# Substitutions in a nanobody against a winged helix-turn-helix protein

The target is a winged helix-turn-helix domain-containing protein from Muribaculaceae, possibly just one domain of it.

Target sequence: MATTKVSRNDGEKNGEKNGEKNGEKNGENKVLDIIRKTPDITQPQIAVRTGFSTRKVNRIIASLRENKRIIRVGKTKGGHWEIND

Starting nanobody, numbered sequentially along the chain: QVQLVESGGGLVQAGDSLRLACAASGITFSTVNTGWFRQAPGKEREYIARITRKRGSTYYADSVKGRYTISRDNAKNTAYLQMNSLKPEDTANYYCAAVRFNDYGSPNKGTEYWGQGTQVTVSS

The predicted pose of the binder on its target:
């Protein structure tokens, strides 16, 4: 079973390798910021606001849920996101 | 077992302030995100404020931003909603809710707890 943990090590020590990881982290942070400000947003609405494909948004959301950073509470249409800050 | 009990509602005049409280038993508020919702007659429930369990990060709906303040007193196991500059449009039943993130099991799960609500009525 693969366990993905966010490392607390300073990524600046590995410059060019961390560029791709920083790109994915920037996408996740953009989605998290939207959820923080608009907790009732849906995944299609996130795609519209970010310009990301729906597939990319769904992958980001799945990763955030897998890592217990967010959960969806209530029904999809009438529910909201809770953020694990 | 887990119980959230709201208090502090009542009838006030426009421009007044009220402070709502949500007392918890069976859970510890420092372990849950805490939020306030309201529902006016004939309208859908509105998510109006939230404070997160660890960082205490706050969210406010645009309809209440700048007028309402959510806070938490972990020693009293109580969350508060300070409501200032109240308007007739703020008339609603106000609900406290708590969400616990499960550390085990499915990553998509949390546990929700809801109070029964306290009525706030703002007359002009």
């Amino acid at each position: 079973m693969a366990t993905t943990k966010v490392s607390r090590n300073d990524g600046e020590k590995n410059g060019e390798k961390n560029g791709e990881k920083n790109g994915e982290k920037n996408g996740e942070n953009k989605v998290l910021d939207i959820i923080r400000k608009t907790p009732d947003i849906t995944q299609p609405q996130i795609a519209v606001r970010t310009g990301f494909s729906t597939r990319k948004v769904n992958r980001i959301i799945a990763s955030l849920r897998e890592n217990k950073r967010i959960i969806r509470v209530g029904k999809t249409k009438g529910g909201h996101w809770e953020i694990n800050d | 077992q887990v119980q959230l009990v709201e208090s502090g509602g009542g009838l006030v005049q426009a421009g007044d302030s009220l402070r709502l409280a949500c007392a918890a038993s069976g859970i510890t508020f420092s372990t849950v995100n805490t939020g306030w919702f309201r529902q006016a007659p004939g309208k859908e429930r509105e998510y109006i404020a939230r404070i997160t369990r660890k960082r205490g990060s706050t969210y406010y709906a645009d309809s209440v931003k700048g007028r309402y303040t959510i806070s938490r007193d972990n020693a009293k196991n109580t969350a508060y909603l300070q409501m200032n500059s109240l308007k007739p449009e703020d008339t609603a039943n106000y609900y406290c809710a708590a969400v616990r993130f499960n550390d085990y099991g499915s990553p998509n799960k949390g546990t929700e707890y809801w109070g029964q609500g306290t009525q706030v009525t703002v007359s002009s």

All structures and binding effects here come from prediction, not experiment.

## Round 1: Ser106→Pro

Ser106, in the nanobody's CDR3, only grazes target Lys68. With proline there, the design is predicted to bind better and becomes the reference. Pro106 makes no lasting contact itself, but neighboring Gly105 gains a backbone hydrogen bond to target Lys68. Proline restricts the backbone, so it may hold the loop in a useful shape.

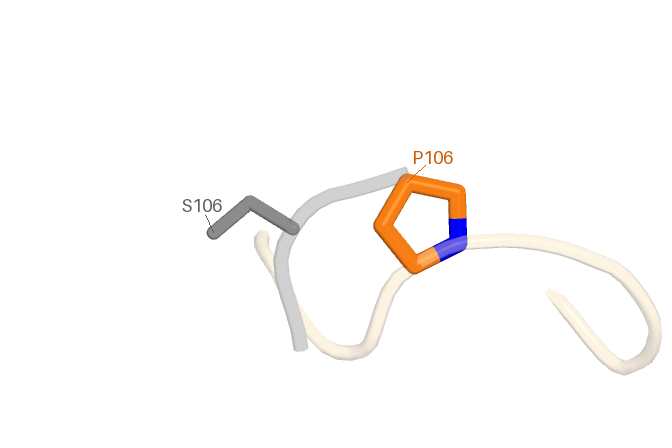
Ser106→Pro, with the old side chain gray and the new one orange; target residues, blue in these close-ups, are too distant to appear here. These views use one predicted model apiece and draw its polar contacts as dashes; the text goes by what most predictions agree on, which may be fewer bonds.

## Round 2: Lys109→Tyr and Glu112→Met

In CDR3, Lys109 brushes target Ile71, and Glu112 rests on target Val73. The pair is predicted to be harmless but no improvement, so the reference stays. Tyr109 and Met112 make the same contacts as their predecessors. Methionine is a natural partner for valine, but no benefit shows here.

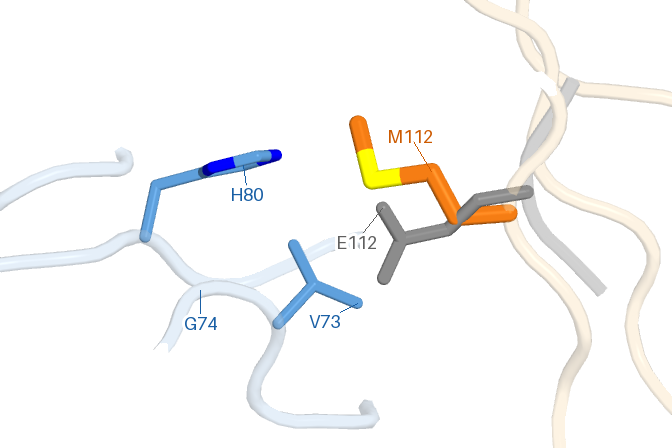
Glu112→Met beside target Val73, Gly74 and His80.

## Round 3: Pro107→Tyr

CDR3's Pro107 lies against target Glu66 and Lys68. Computed binding is about level with tyrosine, and the substitution is not kept. Tyr107 only skims target Arg65. Elsewhere, framework Tyr47 picks up target Arg36 and Lys37, while it and Phe37 lose target His80, so gains and losses may cancel.

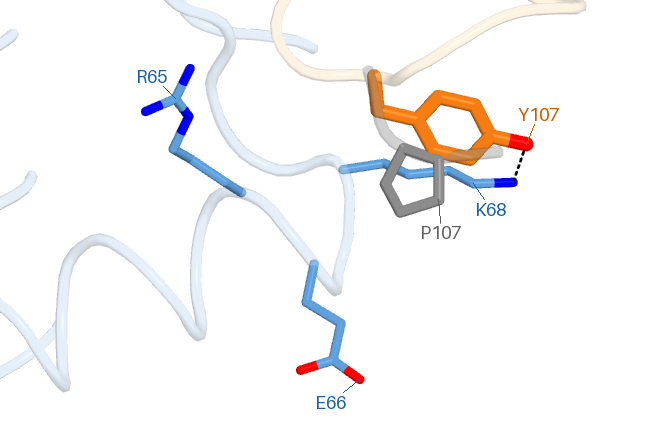
Pro107→Tyr near target Arg65, Glu66 and Lys68.

## Round 4: Tyr59→His and Asn102→Lys

Tyr59 in CDR2 sits on target Pro39, and Asn102 in CDR3 lightly touches target Lys68. This variant underperforms in silico and is dropped. His59 keeps Pro39 and adds a hydrogen bond to the backbone of target Lys37, but the nanobody's Tyr47 loses Pro39 and its Thr52 stops packing against target Asp85. Those losses could be responsible, as could placing positive Lys102 near target Lys68.

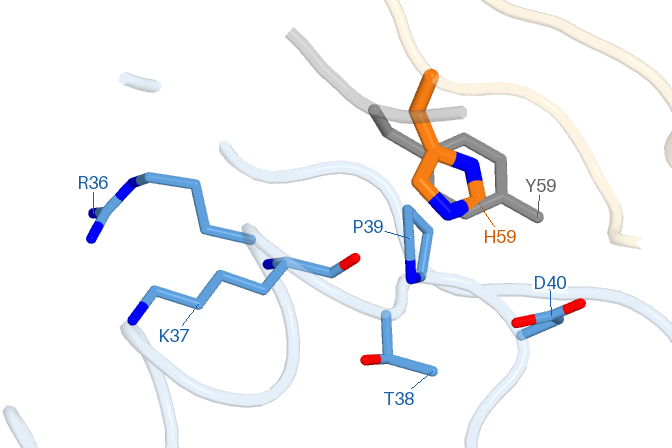
Tyr59→His with target Arg36 through Asp40.

## Round 5: Asp103→Leu and Asn108→Gly

Both CDR3 residues are marginal contacts, Asp103 with target Lys68 and Asn108 with target Ile71. The prediction is essentially a tie, leaving the reference in place. Leu103 hydrogen-bonds through its backbone to Lys68, and Gly108 forms a backbone-to-backbone bond with target Arg65. The nanobody's Pro107 loses its hold on Lys68, which may offset them.

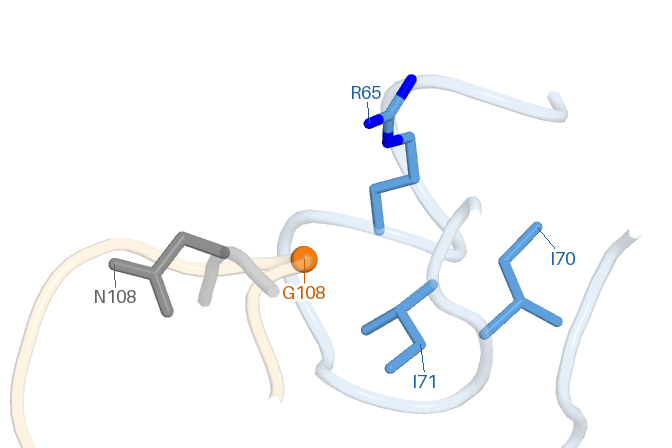
Asn108→Gly near target Arg65, Ile70 and Ile71.

## Round 6: Asn108→Gly and Glu112→Met

Again, Asn108 grazes target Ile71 and Glu112 leans on target Val73. Together, these substitutions come out ahead in the prediction, and both enter the reference. Their own contacts are unchanged, but the nanobody's Asn102 gains a backbone hydrogen bond to target Lys68. Glycine may let CDR3 settle while methionine offers Val73 a greasier surface. Each was neutral with a different partner, so neither can claim the gain alone.

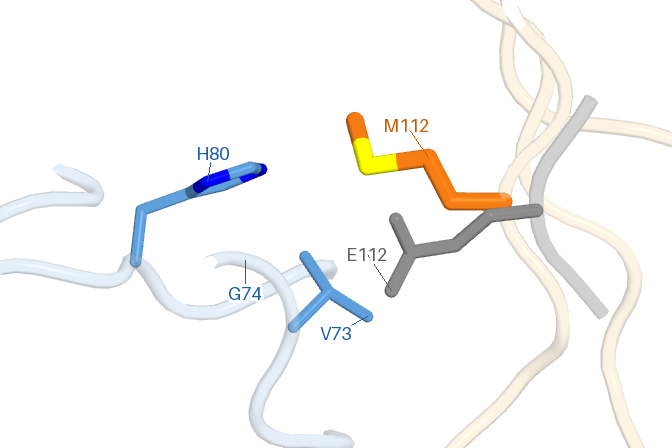
Glu112→Met with target Val73, Gly74 and His80.

## Round 7: Asp103→Leu, Tyr104→Ser, Pro107→Tyr and Lys109→Tyr

In this reference, Asp103 has a backbone hydrogen bond to target Lys68, which Tyr104 just brushes. Pro107 lies on target Glu66 and Lys68, and Lys109 skims target Ile71 and Arg72. Computed binding goes up, and all four are carried forward.

Leu103 retains the backbone bond and adds hydrophobic packing against Ile71. Tyr107 now lies along target Arg65 and Glu66, whose long side chains can support a flat ring. Ser104 has no persistent contact, and Tyr109 remains peripheral. The nanobody's Gly110 also gains a backbone-to-backbone bond with target Arg72, although Phe37 and Tyr47 lose target His80. Better seating of CDR3 as a whole is a plausible explanation, with no single substitution isolated.

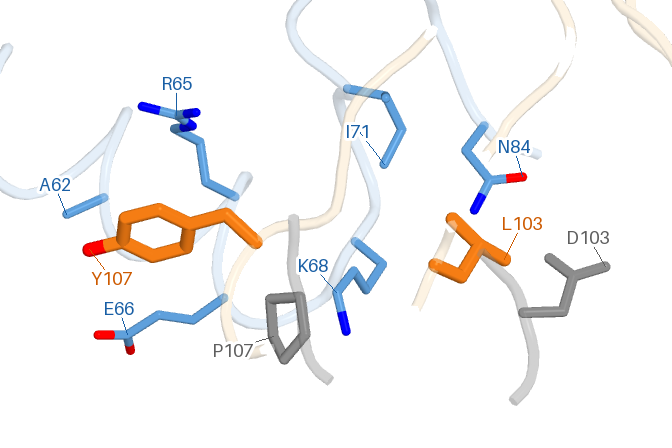
Pro107→Tyr and Asp103→Leu near target Arg65, Glu66, Lys68 and Ile71.

## Round 8: Tyr107→Phe

Tyr107 covers Arg65 and Glu66 on a target helix. Removing its hydroxyl is predicted to be harmful, so tyrosine stays. Phe107 packs against the same residues, leaving the drop unexplained by contacts. The hydroxyl may simply suit this charged surface better than a bare ring.

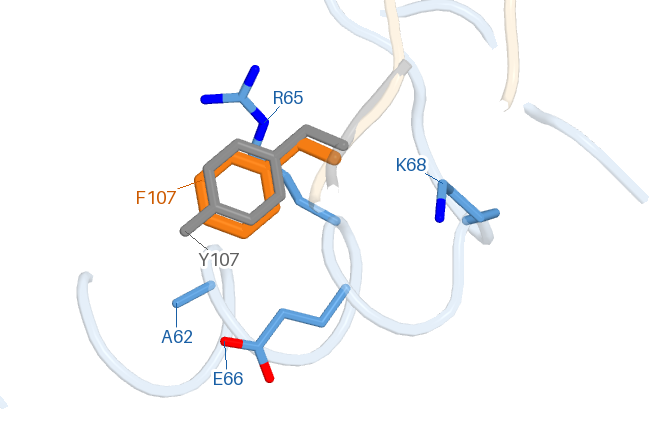
Tyr107→Phe near target Ala62, Arg65, Glu66 and Lys68.

## Round 9: Phe101→Ile, Leu103→Val, Gly105→Ser and Tyr107→Thr

Phe101 in CDR3 contacts target Ile71, Glu82 and Asn84. Leu103 also meets Ile71, both it and Gly105 hydrogen-bond through their backbones to target Lys68, and Tyr107 spans target Arg65 and Glu66. The variant is predicted to bind worse and is set aside. The backbone bonds survive, but Ile101 loses Glu82, Val103 trades Ile71 for packing on Lys68, and Thr107 loses Glu66. These smaller, β-branched side chains probably lack the necessary reach.

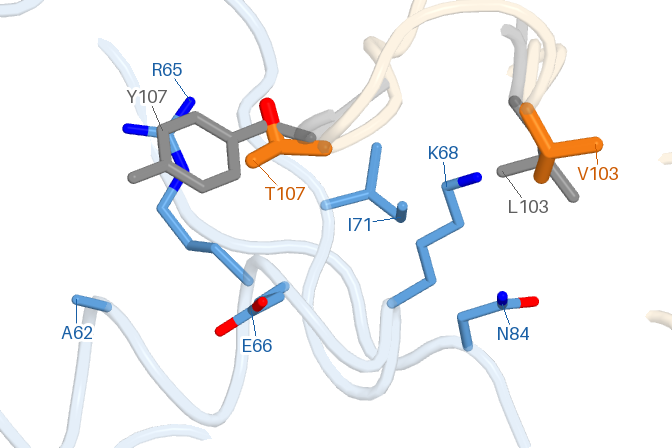
Tyr107→Thr and Leu103→Val near target Arg65, Glu66, Lys68 and Ile71.

## Round 10: Tyr59→Glu

Tyr59 now rests against target Arg36 and hydrogen-bonds to target Asp85. Glutamate is predicted to be harmless, with no gain to justify keeping it. Glu59 gives up the bond and only brushes target Arg36 and Lys37. Attraction to those positive residues might compensate, or Tyr59's contacts may contribute little.

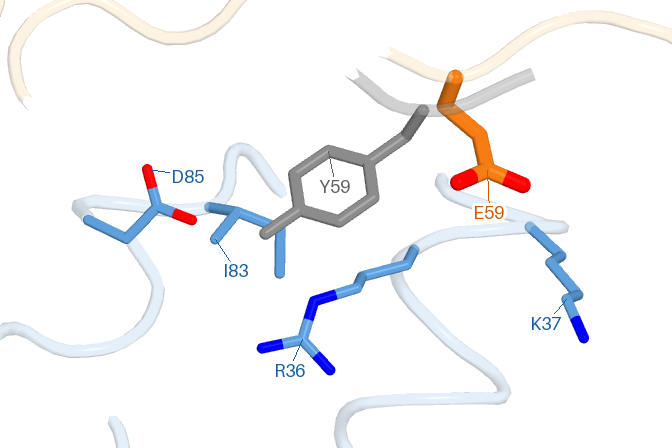
Tyr59→Glu near target Arg36, Lys37, Ile83 and Asp85.

## Round 11: Arg50→Pro, Ser57→Leu, Tyr59→Leu and Tyr107→Arg

In CDR2, Arg50 touches target Pro39, Ser57 and Tyr59 hydrogen-bond to target Asp85, and Tyr59 also meets target Arg36. Tyr107 lies over target Arg65 and Glu66. Computed binding falls sharply, and the reference stands.

The nanobody shifts on the target. Pro50 and Leu57 make no stable contact, Leu59 sits on target Arg36 and Lys37, and unchanged Thr52 loses Asp85 too. Arg107 puts a positive charge beside Arg65. Lost hydrogen bonds, charge repulsion and a proline distorting the nanobody's strand could all contribute.

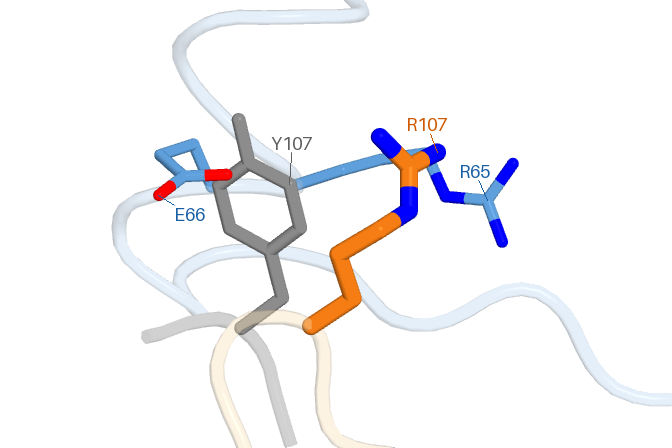
Tyr107→Arg with target Arg65 and Glu66, the old binder laid onto the new pose.

## Round 12: Tyr107→Ile and Gly110→Ser

Tyr107 contacts target Arg65 and Glu66, while Gly110 pairs with the backbone of target Arg72. The variant comes out behind in the prediction and is not adopted. Ile107 keeps both partners, but like phenylalanine it offers them no polar group. Ser110 reaches the Arg72 backbone through its side chain instead, possibly a poorer arrangement than direct backbone pairing.

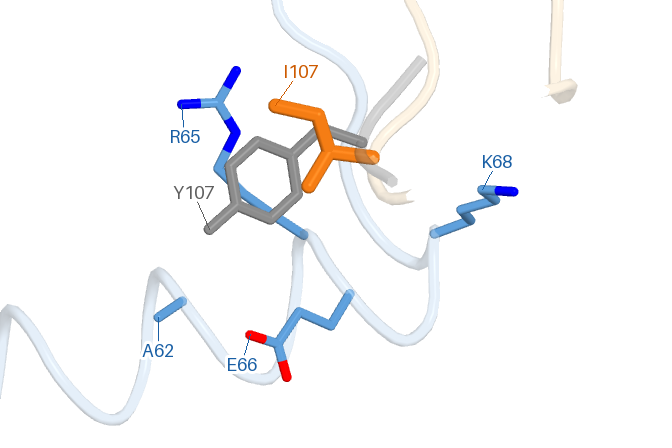
Tyr107→Ile near target Ala62, Arg65, Glu66 and Lys68.

## Round 13: Lys54→Arg, Arg55→Thr, Ser104→Asp and Tyr107→Pro

Lys54 and Arg55 in CDR2 flank target Asp85, with Arg55 hydrogen-bonding to its backbone. Ser104 has no regular partner, and Tyr107 sits on target Arg65 and Glu66. This set is predicted to bind far worse and is discarded.

Arg54 and Thr55 both make backbone bonds with Asp85, and Asp104 grazes target Lys68. Pro107 keeps only Glu66, while Leu103 loses target Ile71 and Thr52 loses its bond to Asp85. Proline served at 107 in earlier references, so the remodeled CDR3 may have come to depend on tyrosine.

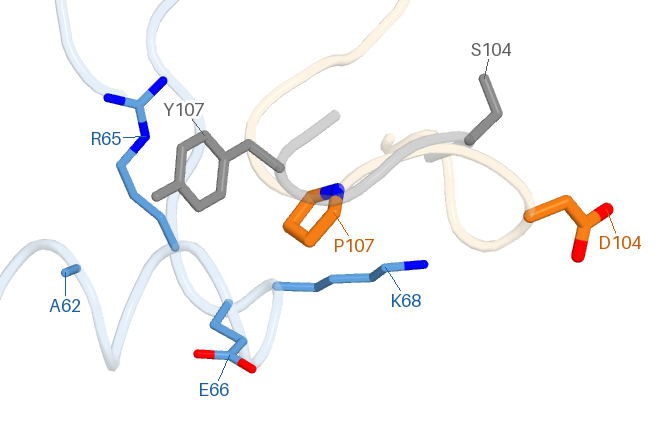
Tyr107→Pro and Ser104→Asp near target Arg65, Glu66 and Lys68.

## Round 14: Ser57→Thr and Gly110→Ala

Ser57 hydrogen-bonds to target Asp85, and Gly110 to the backbone of target Arg72. The pair underperforms in silico, so neither is kept. Both bonds persist, and the contacts offer no explanation. An added methyl group might crowd either site or restrict the backbone at 110.

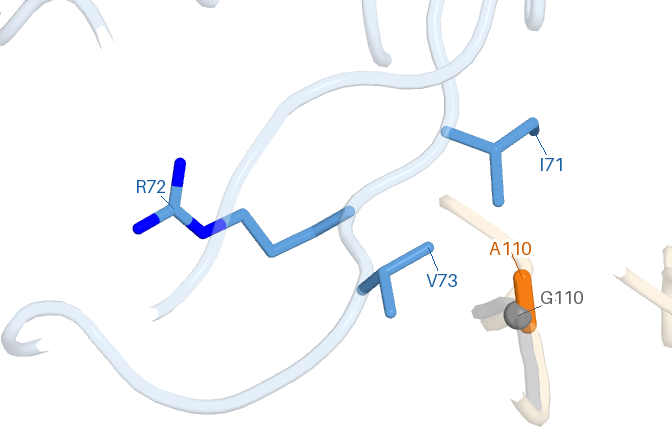
Gly110→Ala beside target Ile71, Arg72 and Val73.

## Round 15: Gly105→Ile and Pro106→Ile

Gly105 makes a backbone hydrogen bond to target Lys68, and Pro106 hovers at the edge of target Arg65, Glu66 and Lys68. The change is predicted to be very harmful, and the reference is retained. The variant cannot be placed reliably on the target, so its contacts are unknown. Glycine and proline often shape turns, and bulky isoleucines may disrupt this one.

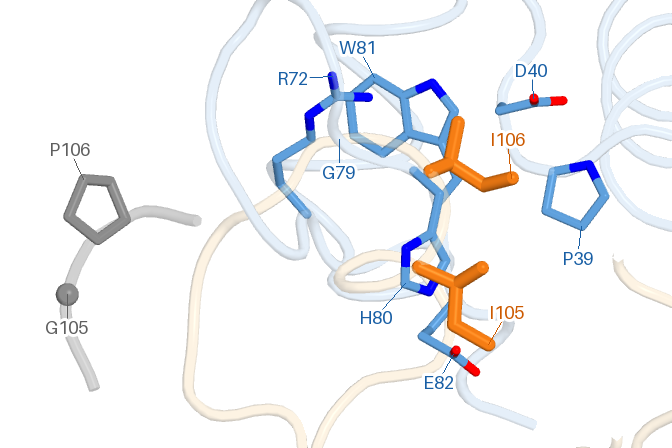
Pro106→Ile and Gly105→Ile, the variant laid onto the earlier design's pose, with target residues including Pro39, Arg72, His80 and Glu82.

## Round 16: Lys54→Arg, Arg55→Thr, Arg100→Ile and Met112→Glu

Lys54 and Arg55 contact target Asp85, CDR3's Arg100 has no consistent partner, and Met112 lies on target Val73 and His80. Computed binding hardly moves, and the reference stays.

Arg54 and Thr55 hold on to Asp85, and Ile100 remains out of contact. Glu112 keeps Val73 but loses His80 and sits near the like-charged target Glu82. New contacts from Tyr47 to target Arg36 and Lys37, and from Arg50 to target Trp81, may compensate. Since the same CDR2 pair is tolerated here, round 13's drop more likely arose in CDR3.

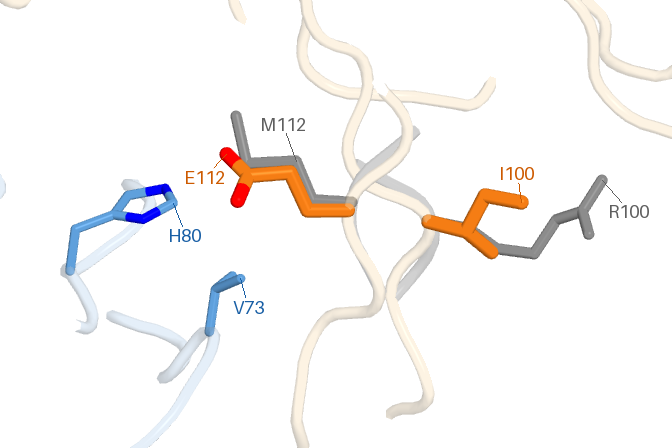
Met112→Glu and Arg100→Ile, with target Val73 and His80.

## The final design

The best design is the one from round 7, carrying Asp103→Leu, Tyr104→Ser, Ser106→Pro, Pro107→Tyr, Asn108→Gly, Lys109→Tyr and Glu112→Met, all in CDR3. It is predicted to bind far better than the starting nanobody, with moderate confidence in the modeled interface.

Final sequence: QVQLVESGGGLVQAGDSLRLACAASGITFSTVNTGWFRQAPGKEREYIARITRKRGSTYYADSVKGRYTISRDNAKNTAYLQMNSLKPEDTANYYCAAVRFNLSGPYGYGTMYWGQGTQVTVSS

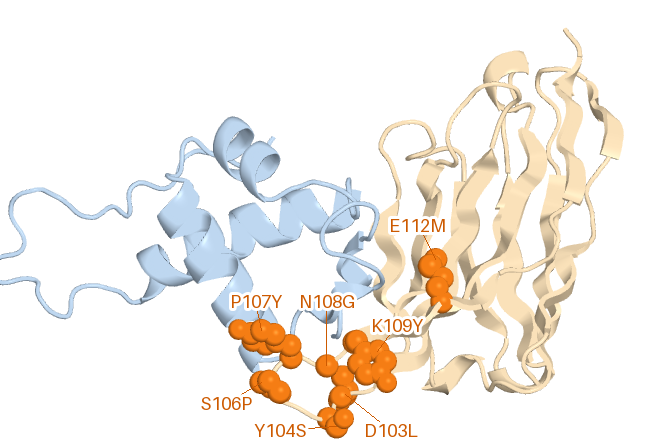
The final complex, with the target pale blue, the nanobody pale orange and side chains that differ from the start as orange spheres.

## What this target wants

The predictions favor a CDR3 that covers the target's hydrophobic strand residues, with Phe101 and Leu103 on Ile71 and Met112 on Val73, though 112 seems tolerant. Backbone hydrogen bonds run from nanobody positions 103 and 105 to target Lys68 and from 110 to target Arg72. The loop appears best served by Gly105, Pro106 and Gly110. Against target Arg65 and Glu66, the finished loop prefers tyrosine at 107, where even phenylalanine falls short.

The target's C-terminal end takes polar partners in the model. The nanobody's Asn33 bonds to target Glu82 and Ile83, Arg53 to target Asn84, and Thr52, Arg55, Ser57 and Tyr59 to target Asp85. Framework Asp62 forms a salt bridge with target Lys37, while Tyr47 and Arg50 cover target Pro39. Positions 54, 55, 59 and 100 appear to allow some variation.

The predictions argue against bulky residues at both 105 and 106, and against replacing Tyr107. Shortening the side chains at 101 and 103, adding one at 110, and stripping the hydroxyls around target Asp85 also look risky, though those changes were unfavorable only in combinations.